Side-chain substitutions in a minibinder against an Acidobacteriota receiver domain

The target was a cyclic-phosphate processing receiver domain-containing protein from Acidobacteriota, possibly just one domain of it: MSLIERLKHRLGLATPHTGRHPIRIFLLEDDERRCDWFNKRFKGDEIDIACEVEEAKELLSTRTYDSIFLDHDLMPEHYGSDTPDDERTGYAIASFLAERRELQRSATIMVHSFNADGALRMVETLRSAGRQADYIPFHMLEERLRNFWPR

The starting design was a 73-residue minibinder: MSELERFFELVADAVQFVAEEIRRLFESIREKVAREGPSRFQVAMWLYELKMKAKPEYSAFFELLMEKLRQMQ

The site had two main parts. Binder helix 3 lay against a largely hydrophobic patch that included target Ile23, Thr108, Met110, Phe148 and Trp149. Binder helix 4 ran from the target's N-terminal helix, around Leu7 and Leu11, to the loop carrying His21, while binder helix 1 touched target Arg10.

All structures and outcomes here were computed, and none reflects a measured affinity. Each variant was compared with the working design, meaning the best so far, which at first was the starting sequence.

1. Y48H was predicted to be very harmful. Tyr48, in binder helix 3, had rested against target Asn147. Histidine is smaller and more polar and may have covered that surface less well, although the variant could not be placed reliably enough to tell.

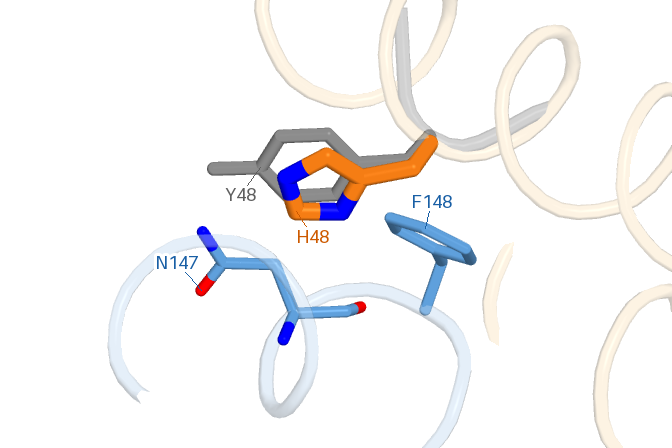
Y48H is laid onto the earlier design's pose, with the old side chain in gray, the new one in orange, and target Asn147 and Phe148 in blue. Each close-up shows one of several predicted models, with close polar atoms joined by dashes; the description keeps to bonds found in a majority of the models.

2. Q42R, also in helix 3, was predicted to be strongly harmful. Binder Gln42 had hydrogen-bonded to target Thr108 through both backbone and side chain, and had leaned on Gln132. No dependable binding mode emerged with arginine, whose length and charge may have suited this spot less than a neutral amide.

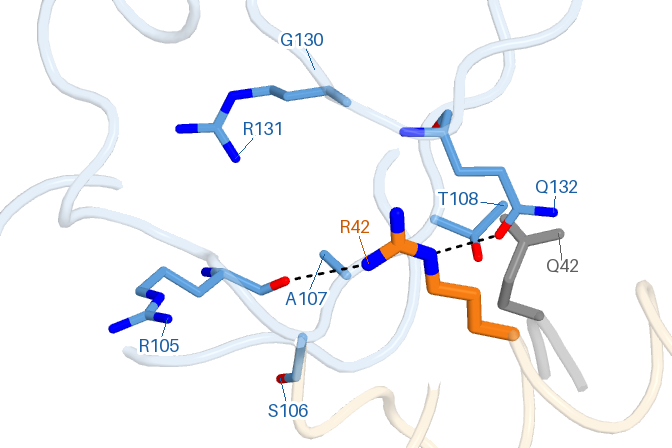
Q42R is shown among target residues including Arg105, Thr108, Arg131 and Gln132.

3. For R70V, the predicted effect was severely harmful. From helix 4, binder Arg70 had stretched along target Arg20, Trp149 and Pro150, with hydrogen bonds to the backbones of His21 and Phe148. The variant's placement was uncertain, but valine has neither the reach nor the side-chain hydrogen-bond donors of arginine.

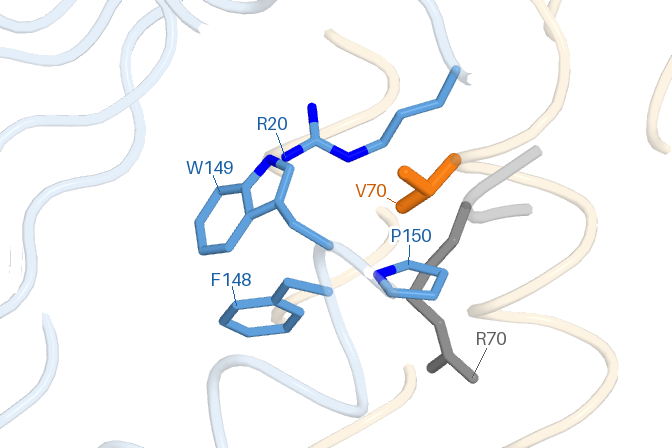
R70V appears beside target Arg20, Phe148, Trp149 and Pro150.

4. Y48F was predicted to be highly harmful, and left the binder without a well-defined position. Phenylalanine kept the ring that had met target Asn147 and removed only the hydroxyl. Together with Y48H, this suggested that both the size and the polar tip of tyrosine mattered.

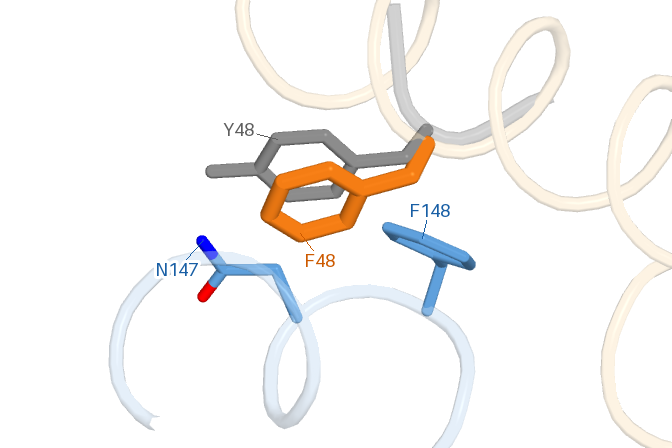
Y48F is overlaid on the earlier design's pose near target Asn147 and Phe148.

5. S59A came out as very harmful in the prediction. Ser59, in binder helix 4, had made no consistent contact with the target, and the variant gave no trustworthy complex. The contacts did not explain this result.

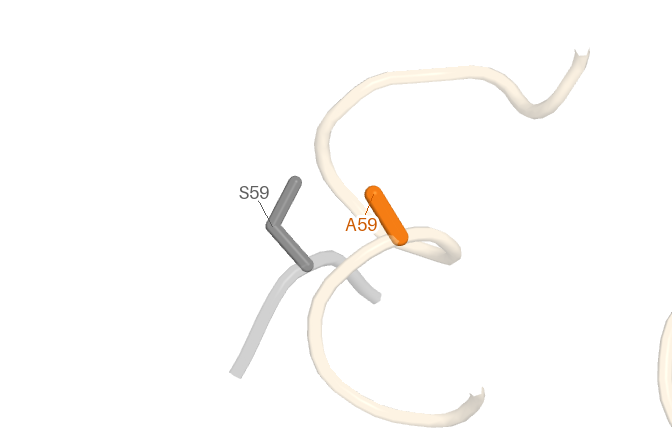
S59A is shown with no target residue close enough to be drawn.

6. A44V was predicted to be sharply harmful. Ala44, in binder helix 3, had sat against target Phe148 and Trp149. Valine's extra methyl groups may have been too bulky beside those rings, though there was no reliable structure in which to check for crowding.

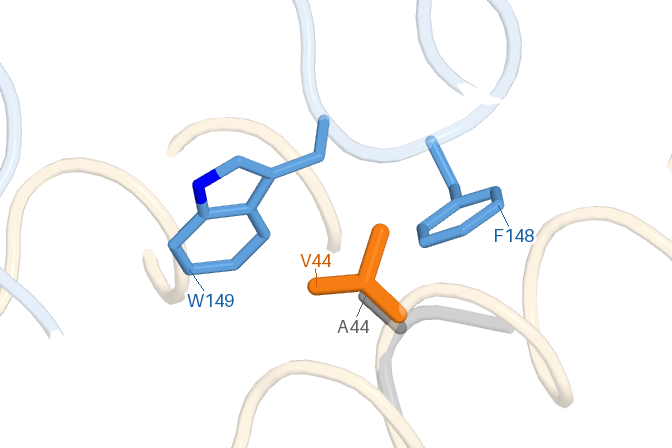
A44V is laid onto the earlier design's pose next to target Phe148 and Trp149.

7. The prediction for K68L was strongly harmful. Lys68, in binder helix 4, had lain along target Leu11 and Leu13 and hydrogen-bonded to the Leu11 backbone. Leucine matches such greasy neighbours, but its side chain cannot donate a hydrogen bond, which may be why the model found no convincing fit.

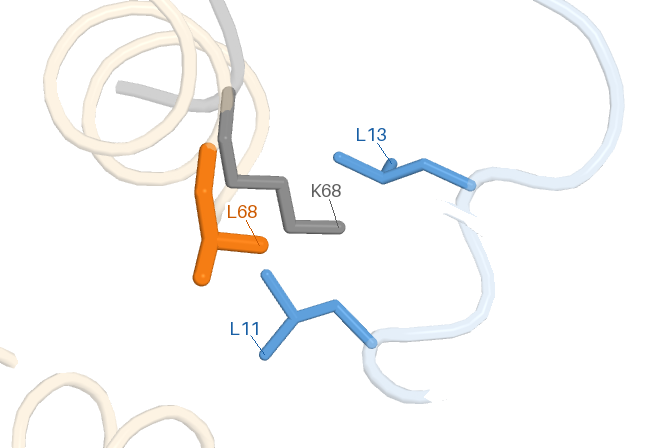
K68L is shown with target Leu11 and Leu13.

8. L65Y was predicted to be very harmful. Leu65, in binder helix 4, had only grazed target Leu11, so direct contacts explained little. The larger tyrosine might have disturbed the binder's own packing, but the arrangement of this complex remained unresolved.

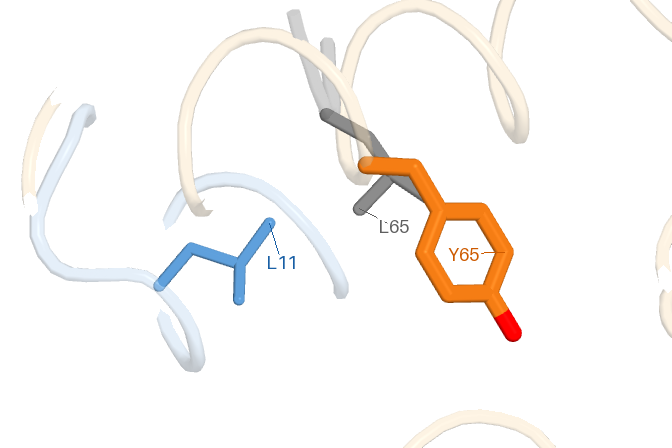
L65Y is overlaid on the earlier design's pose beside target Leu11.

9. F41Y was expected, from its model, to be severely harmful. Binder Phe41, in helix 3, had nestled among target Ile23, Ser67, Thr108, Met110, Leu145, Phe148 and Trp149. The variant could not be positioned with confidence, plausibly because this mostly nonpolar pocket had little room for an added hydroxyl.

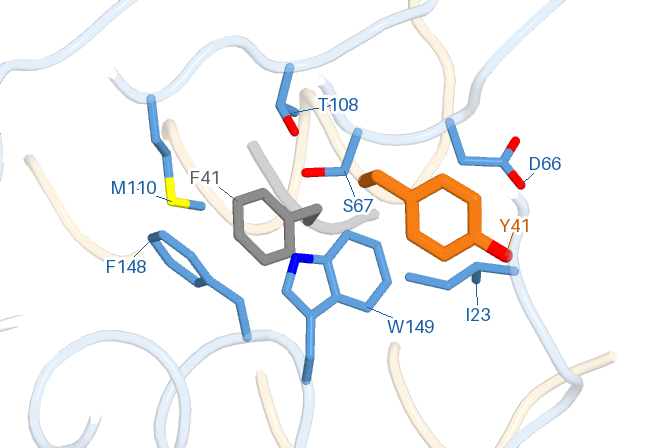
F41Y is shown among target residues including Ile23, Met110, Phe148 and Trp149.

10. Q42D was predicted to be highly harmful, with no clear binding mode. Aspartate is shorter than glutamine and negatively charged, so it may have failed to reproduce the contacts with target Thr108 and Gln132. A charge of either sign had now fared poorly at binder position 42.

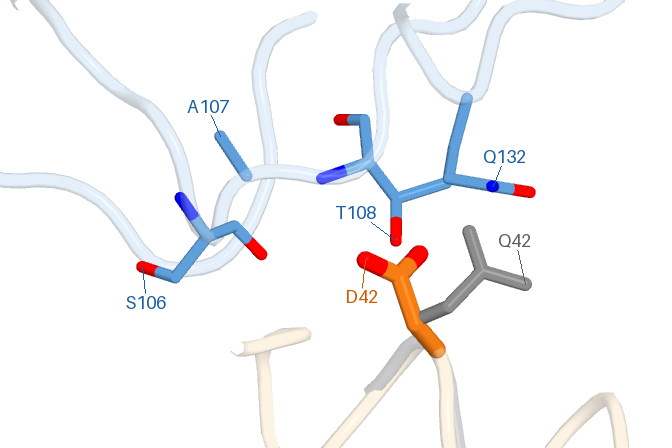
Q42D is laid onto the earlier design's pose near target Ser106, Ala107, Thr108 and Gln132.

11. R70T was predicted to be very harmful too, and its orientation on the target was uncertain. Threonine offers a hydroxyl that valine lacks, but it is just as short. Both results suggested that binder position 70 needed length to span target Arg20, Trp149 and Pro150 and reach the Phe148 backbone.

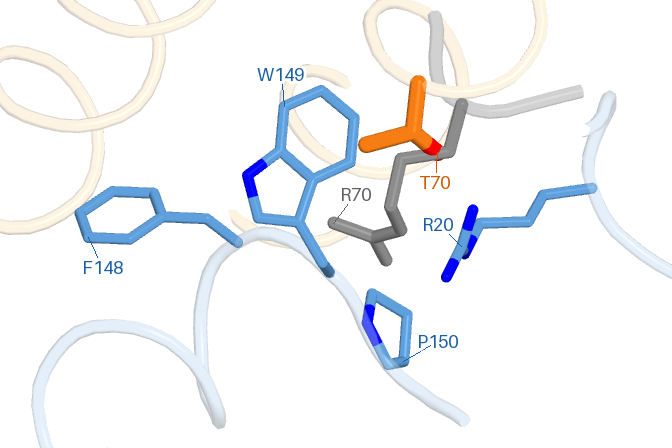
R70T appears with target Arg20, Phe148, Trp149 and Pro150.

12. F17E was predicted to be helpful and entered the working design. Phe17, in binder helix 1, had rested on target Arg10, whereas Glu17 formed a salt bridge with Arg6 and touched Leu3. An acid probably suited this positively charged helix better than an aromatic ring did. Nearby, binder Leu10 gained a backbone hydrogen bond to target Arg10 and binder Ala14 met target Leu7, while binder Gln71 lost its hydrogen bond to target His17.

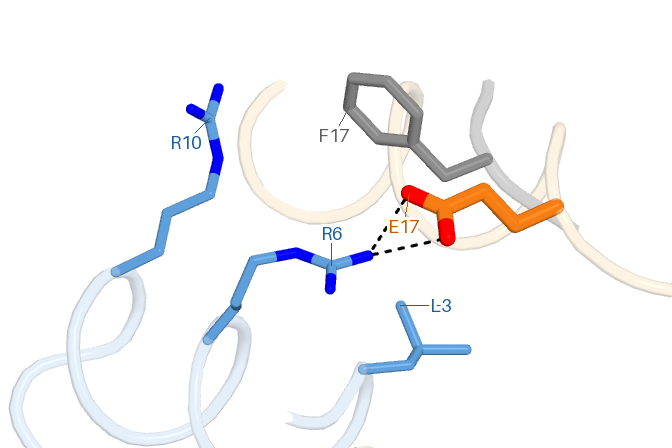
F17E is shown with target Leu3, Arg6 and Arg10.

13. Added on top of F17E, D13V was predicted to be harmful. Both side chains at this helix 1 position only brushed target Arg10, and the changes lay elsewhere. Binder Ala14 gained contact with target Arg10, and binder Val18 and Tyr58 with target Leu3. However, the binder lost the Leu10 hydrogen bond, the packing of Glu17 against target Leu3 and that of Leu64 against target Leu7. Helix 1 may have settled less favorably without the acid.

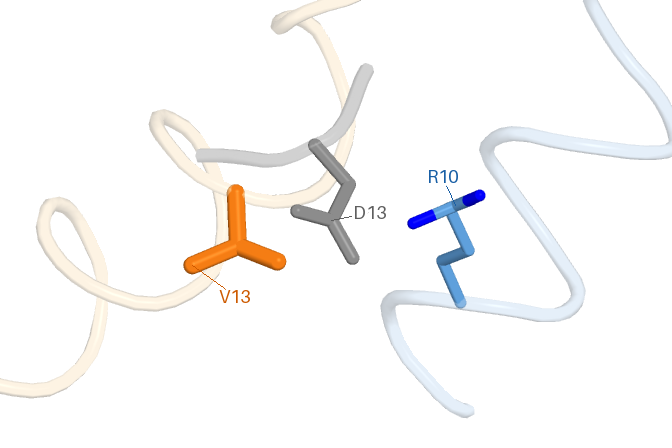
D13V is shown beside target Arg10.

14. A60E was predicted to be harmless, leaving the design about level, and was not carried forward. Glu60, in binder helix 4, kept alanine's contact with target Ile4 and added a salt bridge to Lys8. The cost of pulling both charges away from water may have offset their attraction.

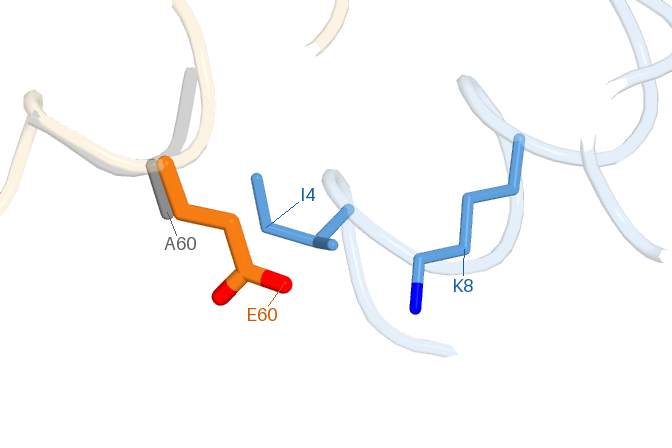
A60E appears with target Ile4 and Lys8.

15. Q42R, this time alongside F17E, was again predicted to be strongly harmful. Binder Arg42 gave up glutamine's contacts with target Thr108 and Gln132, forming a salt bridge with Asp134 while approaching the like charge of Arg127. The binder also lost hydrogen bonds from Ser39 to target Asp66 and from Leu10 to target Arg10, as well as Glu17's packing against target Leu3. The new ion pair apparently could not repay that disruption.

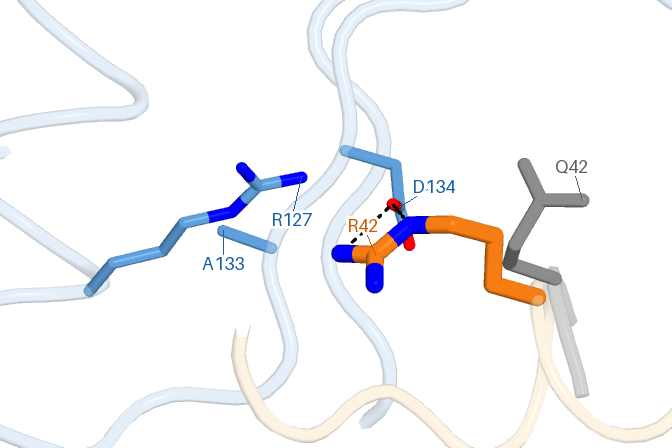
Q42R is shown near target Arg127, Ala133 and Asp134, with the old binder laid onto the new pose.

16. A14L was predicted to be helpful and was kept. Ala14, in binder helix 1, had reached only target Leu7, but leucine extended across Leu3, Arg6, Leu7 and Arg10. It probably filled space between the target's leucines and the nonpolar stems of its arginines. Binder Leu10, Val11 and Phe61 also gained packing against target Arg10, Leu7 and Leu3, respectively.

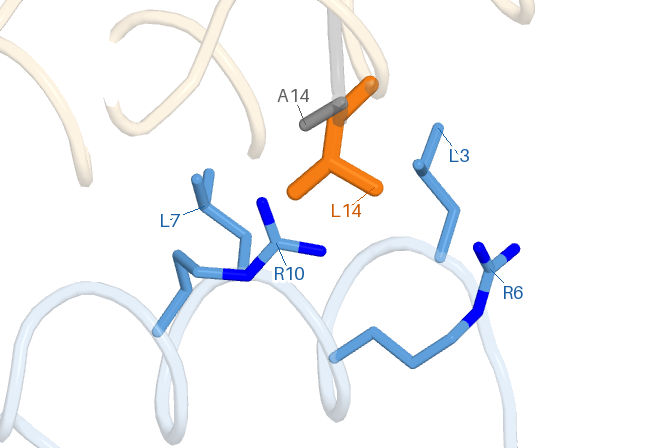
A14L is shown with target Leu3, Arg6, Leu7 and Arg10.

The best design overall carried F17E/A14L, had a confidently modelled interface and was predicted to be far better than the start: MSELERFFELVADLVQEVAEEIRRLFESIREKVAREGPSRFQVAMWLYELKMKAKPEYSAFFELLMEKLRQMQ

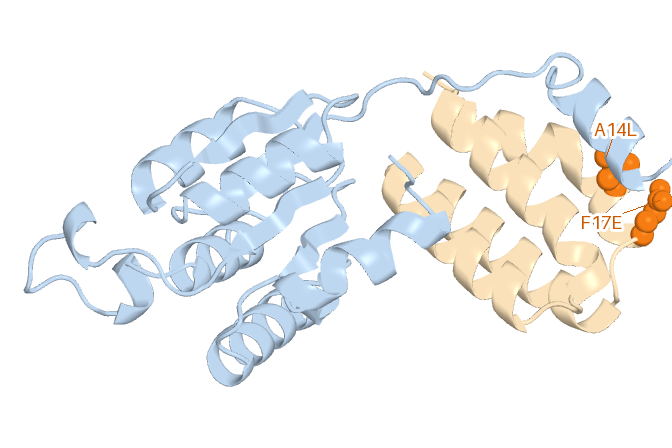
The whole final complex shows the target in pale blue and the binder in pale orange, with the F17E/A14L side chains as orange spheres.

Against the target's hydrophobic patch, the predictions favored a closely fitted binder helix 3: phenylalanine in the pocket at 41, neutral glutamine at 42, small alanine at 44 and tyrosine at 48, which hydrogen-bonded to target Asn147 in the final model. In binder helix 4, they favored Lys68 and Arg70, long side chains able to pack along the target and bond to its backbone.

Along the target's N-terminal helix, they favored leucine at binder position 14, flanked by acids. Binder Glu17 paired with target Arg6 and, in the final model, binder Asp13 paired with target Arg10. The binder changes to avoid were added bulk at 41, 44 or 65, charge at 42, shorter side chains at 68 or 70, and the replacements tried for Asp13, Tyr48 and Ser59. A new salt bridge alone was not enough to improve predicted binding.